Student: The target is a bromo domain-containing protein from Bilateria, possibly just one domain of it.

Target sequence: MYSSYEYSYPHSKEQQPIDPEQLFMTLKNILQQVKSHAAAWPFQKPVDKCEAPDYYDHIKFPMDLKSMQDRLKNRYYVHKRIFTADMTRIFSNCRAYNDPDTEYYKCANTLEKFLHQKLKEFKLLD

Starting minibinder: MSPEEAELEREVRERVREVVARVKEAARTMTISEVQEEIVRAALLAEEARLAGDEVNEKGYLAEEDAYIRVYRVMRRSGRGGSADLARLLQ

Predicted complex (target, then binder):
Amino acid sequence: MYSSYEYSYPHSKEQQPIDPEQLFMTLKNILQQVKSHAAAWPFQKPVDKCEAPDYYDHIKFPMDLKSMQDRLKNRYYVHKRIFTADMTRIFSNCRAYNDPDTEYYKCANTLEKFLHQKLKEFKLLD
Amino acid sequence: MSPEEAELEREVRERVREVVARVKEAARTMTISEVQEEIVRAALLAEEARLAGDEVNEKGYLAEEDAYIRVYRVMRRSGRGGSADLARLLQ
């Protein structure tokens, strides 16, 4: 069992370690808000082959909000860029498969703007 | 499909095959902690390649990440050394 005790380590003005538990709780909060957004409905679960029979012929690395929730639960997101990369994968897959005039494409753009606002709000940009 | 798209798809497929084989061999001697490190590394390299427009490397690192995640899930389910499930995965 790891004992908790205070110790000194160098702090630079340019660097501050992110507490792993604080990162987890922040990403959990952001993911919950993204999943609750009105534009999130196309991305809640893996694409159904019945609705898009050729989808997995074109998209070899699918991602969706349910899969991200499972990754979060398994503590996979130990770095903010891994989380944002998975989220960006959802949107780029959508834009690669669907024409720009579709509702799916517009949802991806809307939700990506929302994500960017949340990342800024929680100081996870850069 | 254009000839350029077909060639790129072939290159990606070949890279993915090579990466998966390499991960299977490497995983035989890795700890769960080392596997976690490789997952993070592959994920970050995939994003760097995506930003650079390097599809072959991007897809290669995504395949590597996916392969190590599969190893990690088996190791975690059985603790360190879920031998039968891991051997099946790595064959």

All structures and effects discussed here are a model's predictions, plausible but unverified by experiment.

In the first trial, is the binder swap Y72W enhancing, neutral or detrimental for affinity?

Tutor: Neutral, by prediction, so the starting design remains the running best. On helix 3, tyrosine only grazes target N74, whereas tryptophan rests against target N74 and Y76. Binder L44 loses contact with target R81, which may offset that gain.

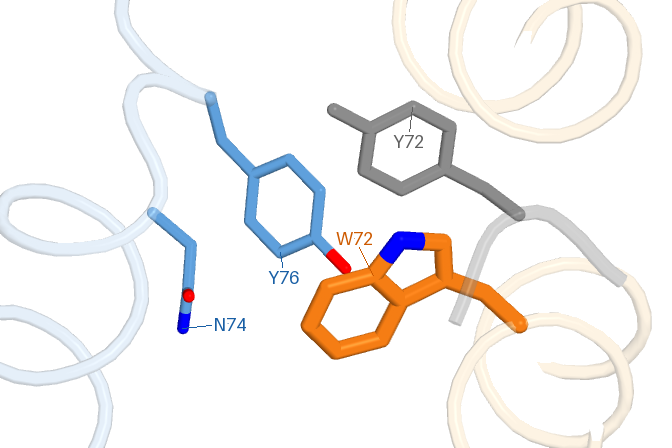
Y72W beside target N74 and Y76, with the old side chain gray, the new one orange and target residues blue. In every panel, a dashed line is a polar contact in that particular model; the text goes by what most predictions agree on, which may be fewer bonds.

Student: Following E14R/V40I/K59F, how does binding compare with the running best?

Tutor: It is predicted to be comparable, and nothing is kept. On helix 2, isoleucine at 40 reaches beyond target I82 to Y76 and V78, but the pose moves and binder I69 leaves target Y76. Either residue at 59 lies against target F61, and position 14, on helix 1, makes no lasting contact.

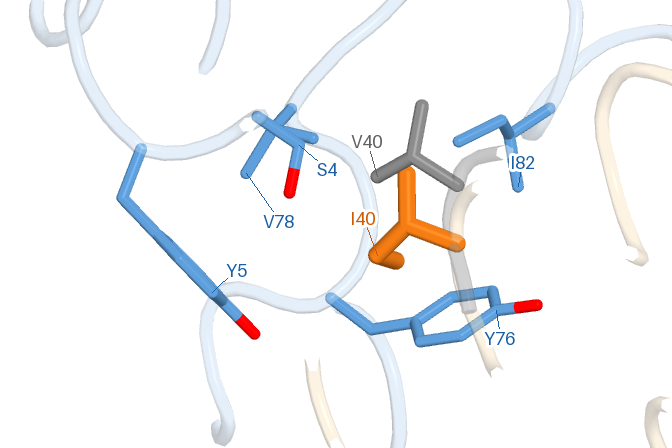
V40I with target Y76, V78 and I82.

Student: In what direction, if any, would V40I/E48D/I69L move binding?

Tutor: Upward, in the model, and all three carry forward. In an adjusted pose, binder I40 adds target Y9 and V78 to its contact with I82, and binder L44 also meets Y9. On helix 2, D48 forms a salt bridge with target R81, where the longer glutamate has no stable partner. Binder L69 touches target Y76, as isoleucine does. No swap can take the credit alone.

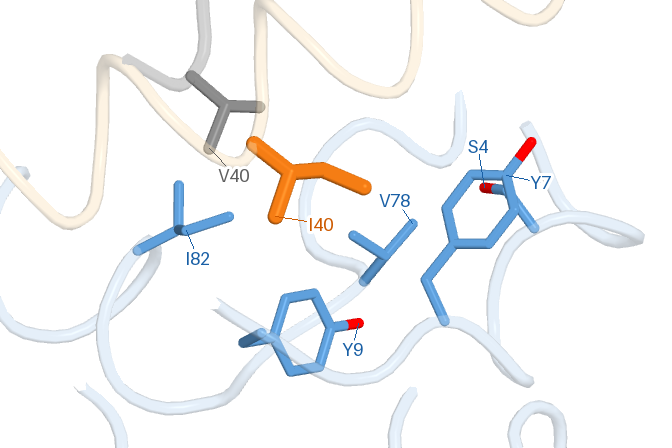
V40I with target Y9, V78 and I82.

Student: After A43Q, how well does this binder bind?

Tutor: Far less well, the prediction says, so alanine stays. It sits on helix 2 against target I82, and with glutamine the binder cannot be placed reliably. There is probably too little room for a longer side chain.

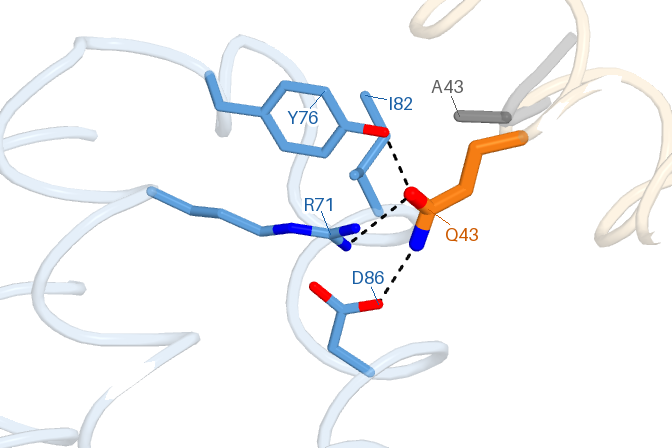
A43Q with target R71, Y76, I82 and D86.

Student: Is binding gained or reduced with D48A?

Tutor: Predicted binding is greatly reduced, so aspartate stays. The salt bridge to target R81 disappears, and the binder resettles with alanine against target Y7. That small nonpolar contact seems a poor substitute for the charge pair.

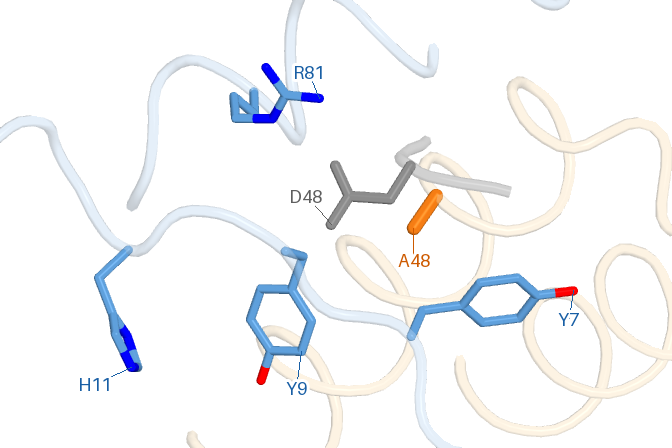
D48A with target Y7, Y9 and R81.

Student: How would you classify the effect of E14R/R76K on affinity?

Tutor: Enhancing, as modelled, and this becomes the running best. On helix 3, arginine at 76 only brushes target N74, while lysine hydrogen-bonds to it in an altered pose. Binder position 14 still has no stable contact, so lysine is the likelier cause, though the swaps are not separated.

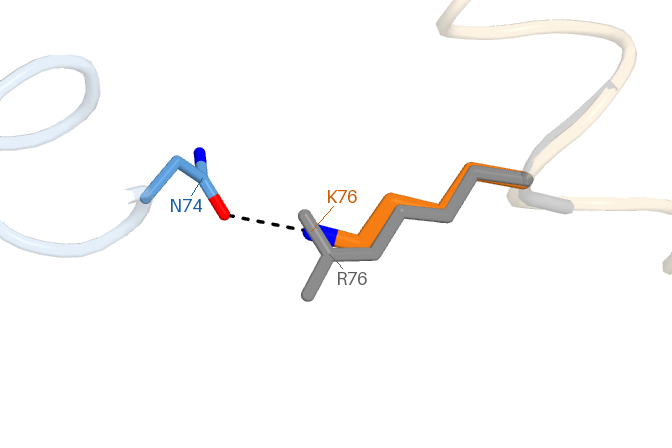
R76K near target N74, with the old binder laid onto the new pose.

Student: How does L44T/D48W/K76H compare with the running best?

Tutor: It is predicted to bind far worse and is dropped. The swaps replace the leucine on target H79 and I82, the aspartate paired with target R81 and the lysine bonded to target N74. No dependable pose emerges, so the blame cannot be divided.

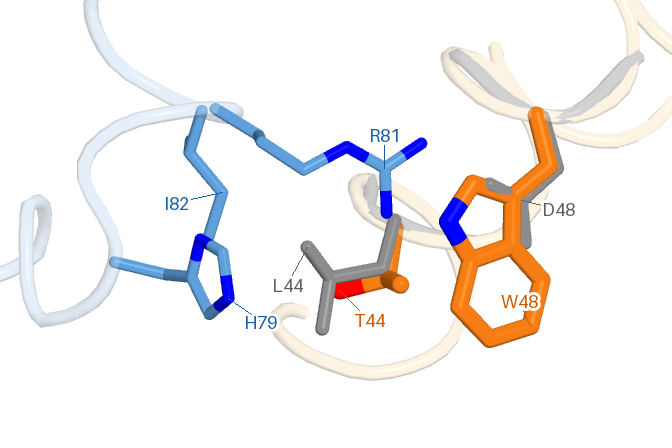
L44T/D48W near target H79, R81 and I82, with the variant laid onto the earlier pose.

Student: Which way, if any, would L44V/L69A move binding?

Tutor: Computed binding stays about level, and neither swap is kept. Valine at 44 trades target H79 and I82 for R81, while alanine at 69 still touches target Y76. The binder moves, losing contacts that include its D48 salt bridge, but its Q36, I39 and I40 gain target V78, I82 and H79 respectively. New packing can apparently make up for that bridge.

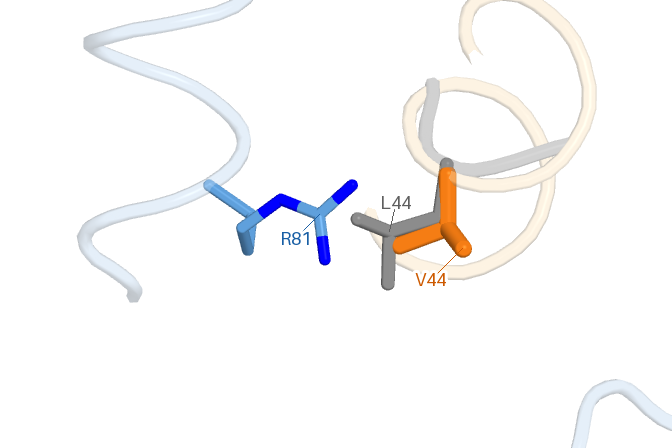
L44V near target R81, with the old binder laid onto the new pose.

Student: How well does it bind after A43Y/D48P/L51F?

Tutor: Much less well, by prediction, so all are discarded. These helix 2 positions normally rest on target I82, pair with target R81 and skim R81, respectively. The variant finds no convincing placement. Tyrosine may crowd the interface and proline may distort the helix, but neither effect is isolated.

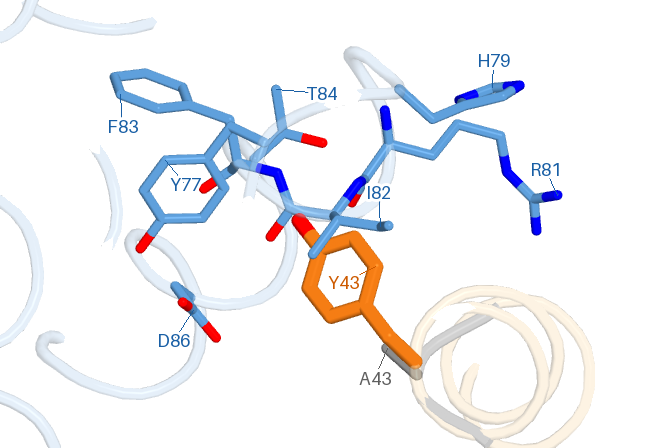
A43Y near target H79, R81 and I82, with the variant laid onto the earlier pose.

Student: Does A63I gain or lose binding?

Tutor: It loses a great deal in the model, so alanine stays. Both side chains touch target F61 from helix 3, but the pose changes. Bulky, branched isoleucine may prevent a close approach.

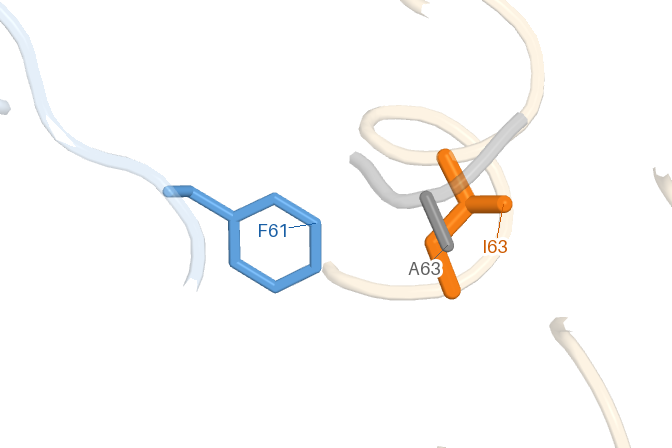
A63I with target F61.

Student: Is E47R/Y72H enhancing, neutral or detrimental?

Tutor: Strongly detrimental to predicted affinity, and it is set aside. Binder E47 lies against target A85 and binder Y72 against target Y76, while the variant has no trustworthy pose. Arginine might be repelled by nearby target R81, or histidine might pack less well.

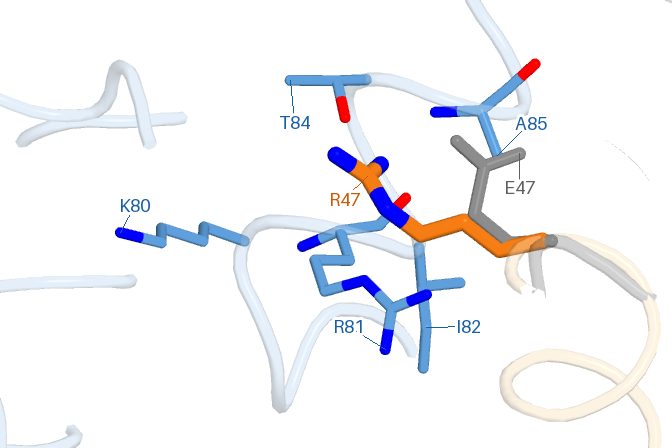
E47R near target K80, R81 and A85, with the variant laid onto the earlier pose.

Student: Following K59F alone, how does the binder compare?

Tutor: It is expected to bind worse than the running best, so lysine stays. Both residues meet target F61 from helix 3, although the binder repositions. Pairing aromatic rings brings no benefit here, and the contacts do not explain the loss.

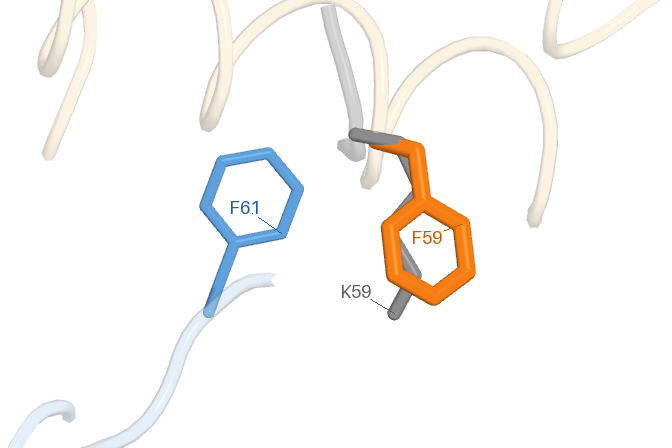
K59F with target F61.

Student: In what direction would E65R move binding?

Tutor: Sharply downward, as computed, so glutamate stays. From helix 3 it pairs with target R71 while lying near the like-charged target D86. Arginine reverses this, pairing with D86 but approaching R71. The pose changes and binder A63 leaves target F61, suggesting that the two bridges need different geometries.

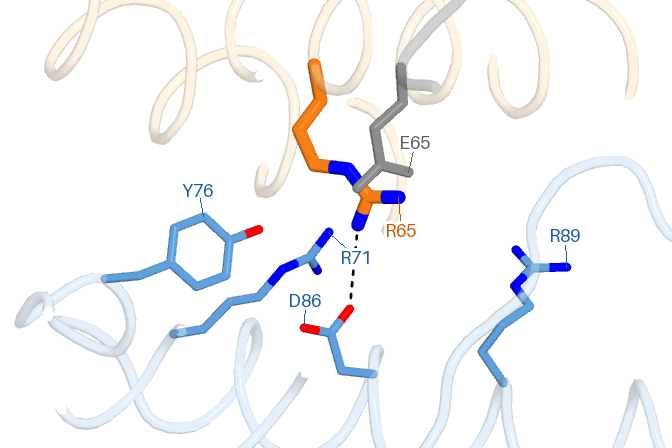
E65R with target R71, Y76, D86 and R89.

Student: After I39A, how well does this binder bind?

Tutor: Better than before, the model predicts, making it the running best. Isoleucine at this helix 2 position has no persistent contact, whereas alanine nestles against target Y76 and hydrogen-bonds to it through the backbone. Binder E65 now packs against Y76 too, Y72 meets target N74, and Q36 bonds to that asparagine's backbone, though binder E47 leaves target A85. Removing bulk plausibly lets the helices settle closer.

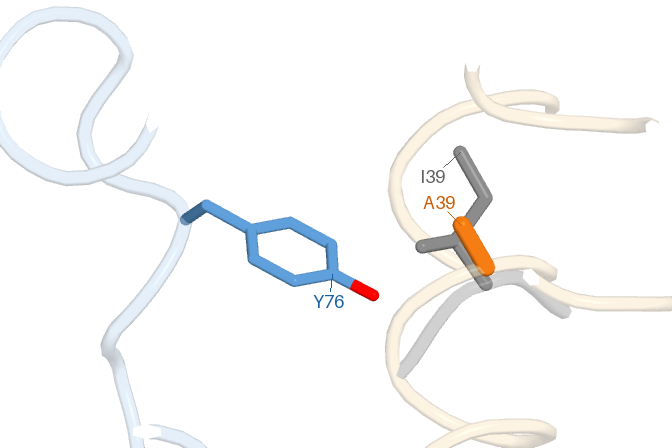
I39A with target Y76.

Student: Is binding gained or reduced with L62M?

Tutor: Neither, by prediction, so leucine stays on helix 3. Methionine keeps target F61 and also reaches target R89. However, binder I40 leaves target I82 and binder K59 leaves F61, so the changes may cancel.

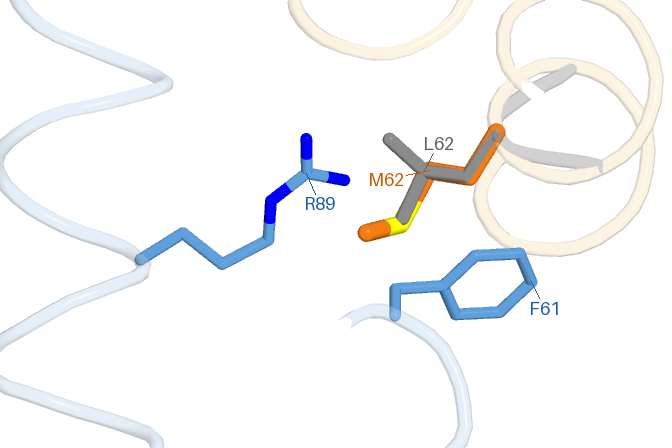
L62M near target F61 and R89, with the old binder laid onto the new pose.

Student: How would you classify A63L?

Tutor: Detrimental to modelled affinity, and it is not kept. Leucine touches target F61 as alanine does, and binder L44 even gains target R81. The contacts alone do not explain the drop, but together with A63I it suggests a preference for a small residue.

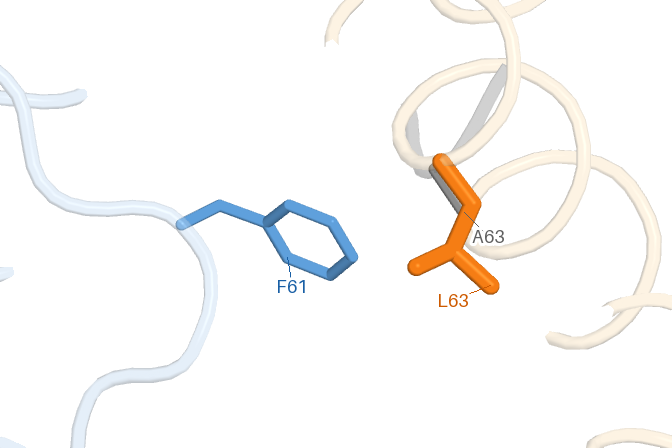
A63L with target F61.

Student: With L44H/D48Y/A63D, how does binding compare with the running best?

Tutor: It is predicted to be worse, so none carries forward. In a changed pose, histidine at 44 keeps target H79 and I82 and adds hydrogen bonds to target Y9 and H79. Tyrosine at 48 gives up the target R81 bridge to lie on target Y9 and P10, and aspartate at 63 puts a charge against nonpolar target F61. Those two changes may outweigh the new bonds.

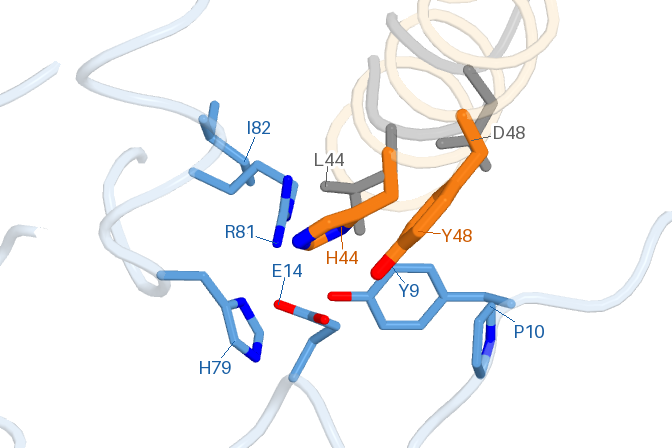
L44H/D48Y near target Y9, P10, H79 and R81, with the old binder laid onto the new pose.

Student: Which way would I40R/D48R/E65H move binding?

Tutor: Far downward in the prediction, so the running best stands. Binder I40 covers target Y76, V78 and I82, while binder D48 and E65 pair with target R81 and R71. The variant cannot be docked with confidence. Charging a nonpolar contact and removing both acids probably suits this arginine-bearing surface poorly.

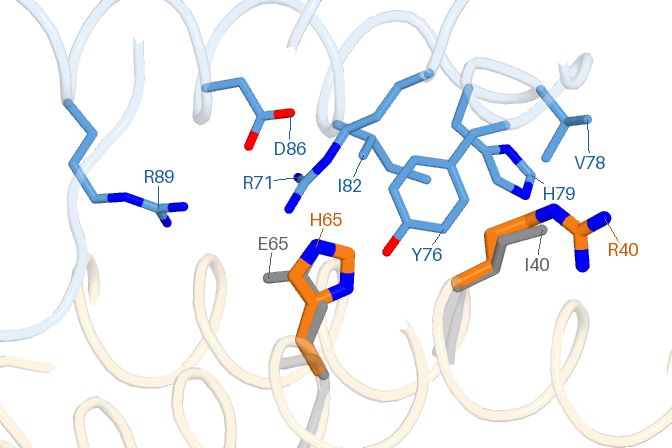
I40R/E65H near target R71, Y76, V78 and I82, with the variant laid onto the earlier pose.

Student: Which design is best overall?

Tutor: The one carrying E14R/I39A/V40I/E48D/I69L/R76K. It is predicted to bind far better than the start, with a confidently modelled interface.

Final sequence: MSPEEAELEREVRRRVREVVARVKEAARTMTISEVQEEAIRAALLAEDARLAGDEVNEKGYLAEEDAYLRVYRVMKRSGRGGSADLARLLQ

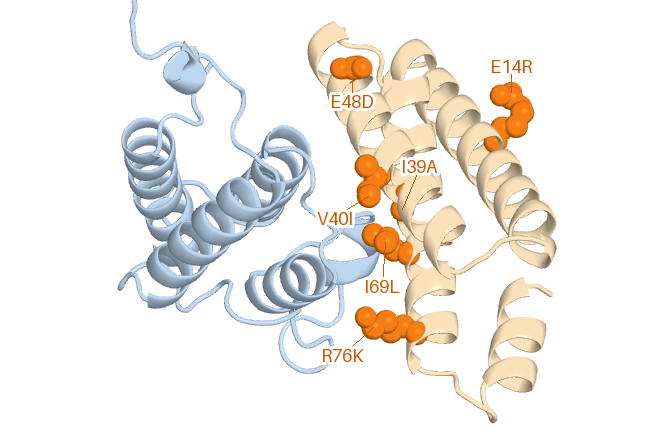
The final complex, with the target pale blue, the binder pale orange and side chains that differ from the start as orange spheres.

Student: What does this target want from a binder?

Tutor: The predictions favor close nonpolar packing from helices 2 and 3. Binder I40, L44 and L69 cover the target patch of Y76, V78, H79 and I82, while binder K59 and L62 rest on target F61. Alanine is preferred at binder positions 39, 43 and 63, facing target Y76, I82 and F61 respectively.

Around that packing, they favor acids at binder 48 and 65 for target R81 and R71 and, less certainly, lysine at 76 to hydrogen-bond with target N74. They argue against bulk at the alanine positions, a positive charge at 65 and removal of the acid at 48. Extra contacts alone are a poor guide, since several variants gain them with no rise in predicted binding.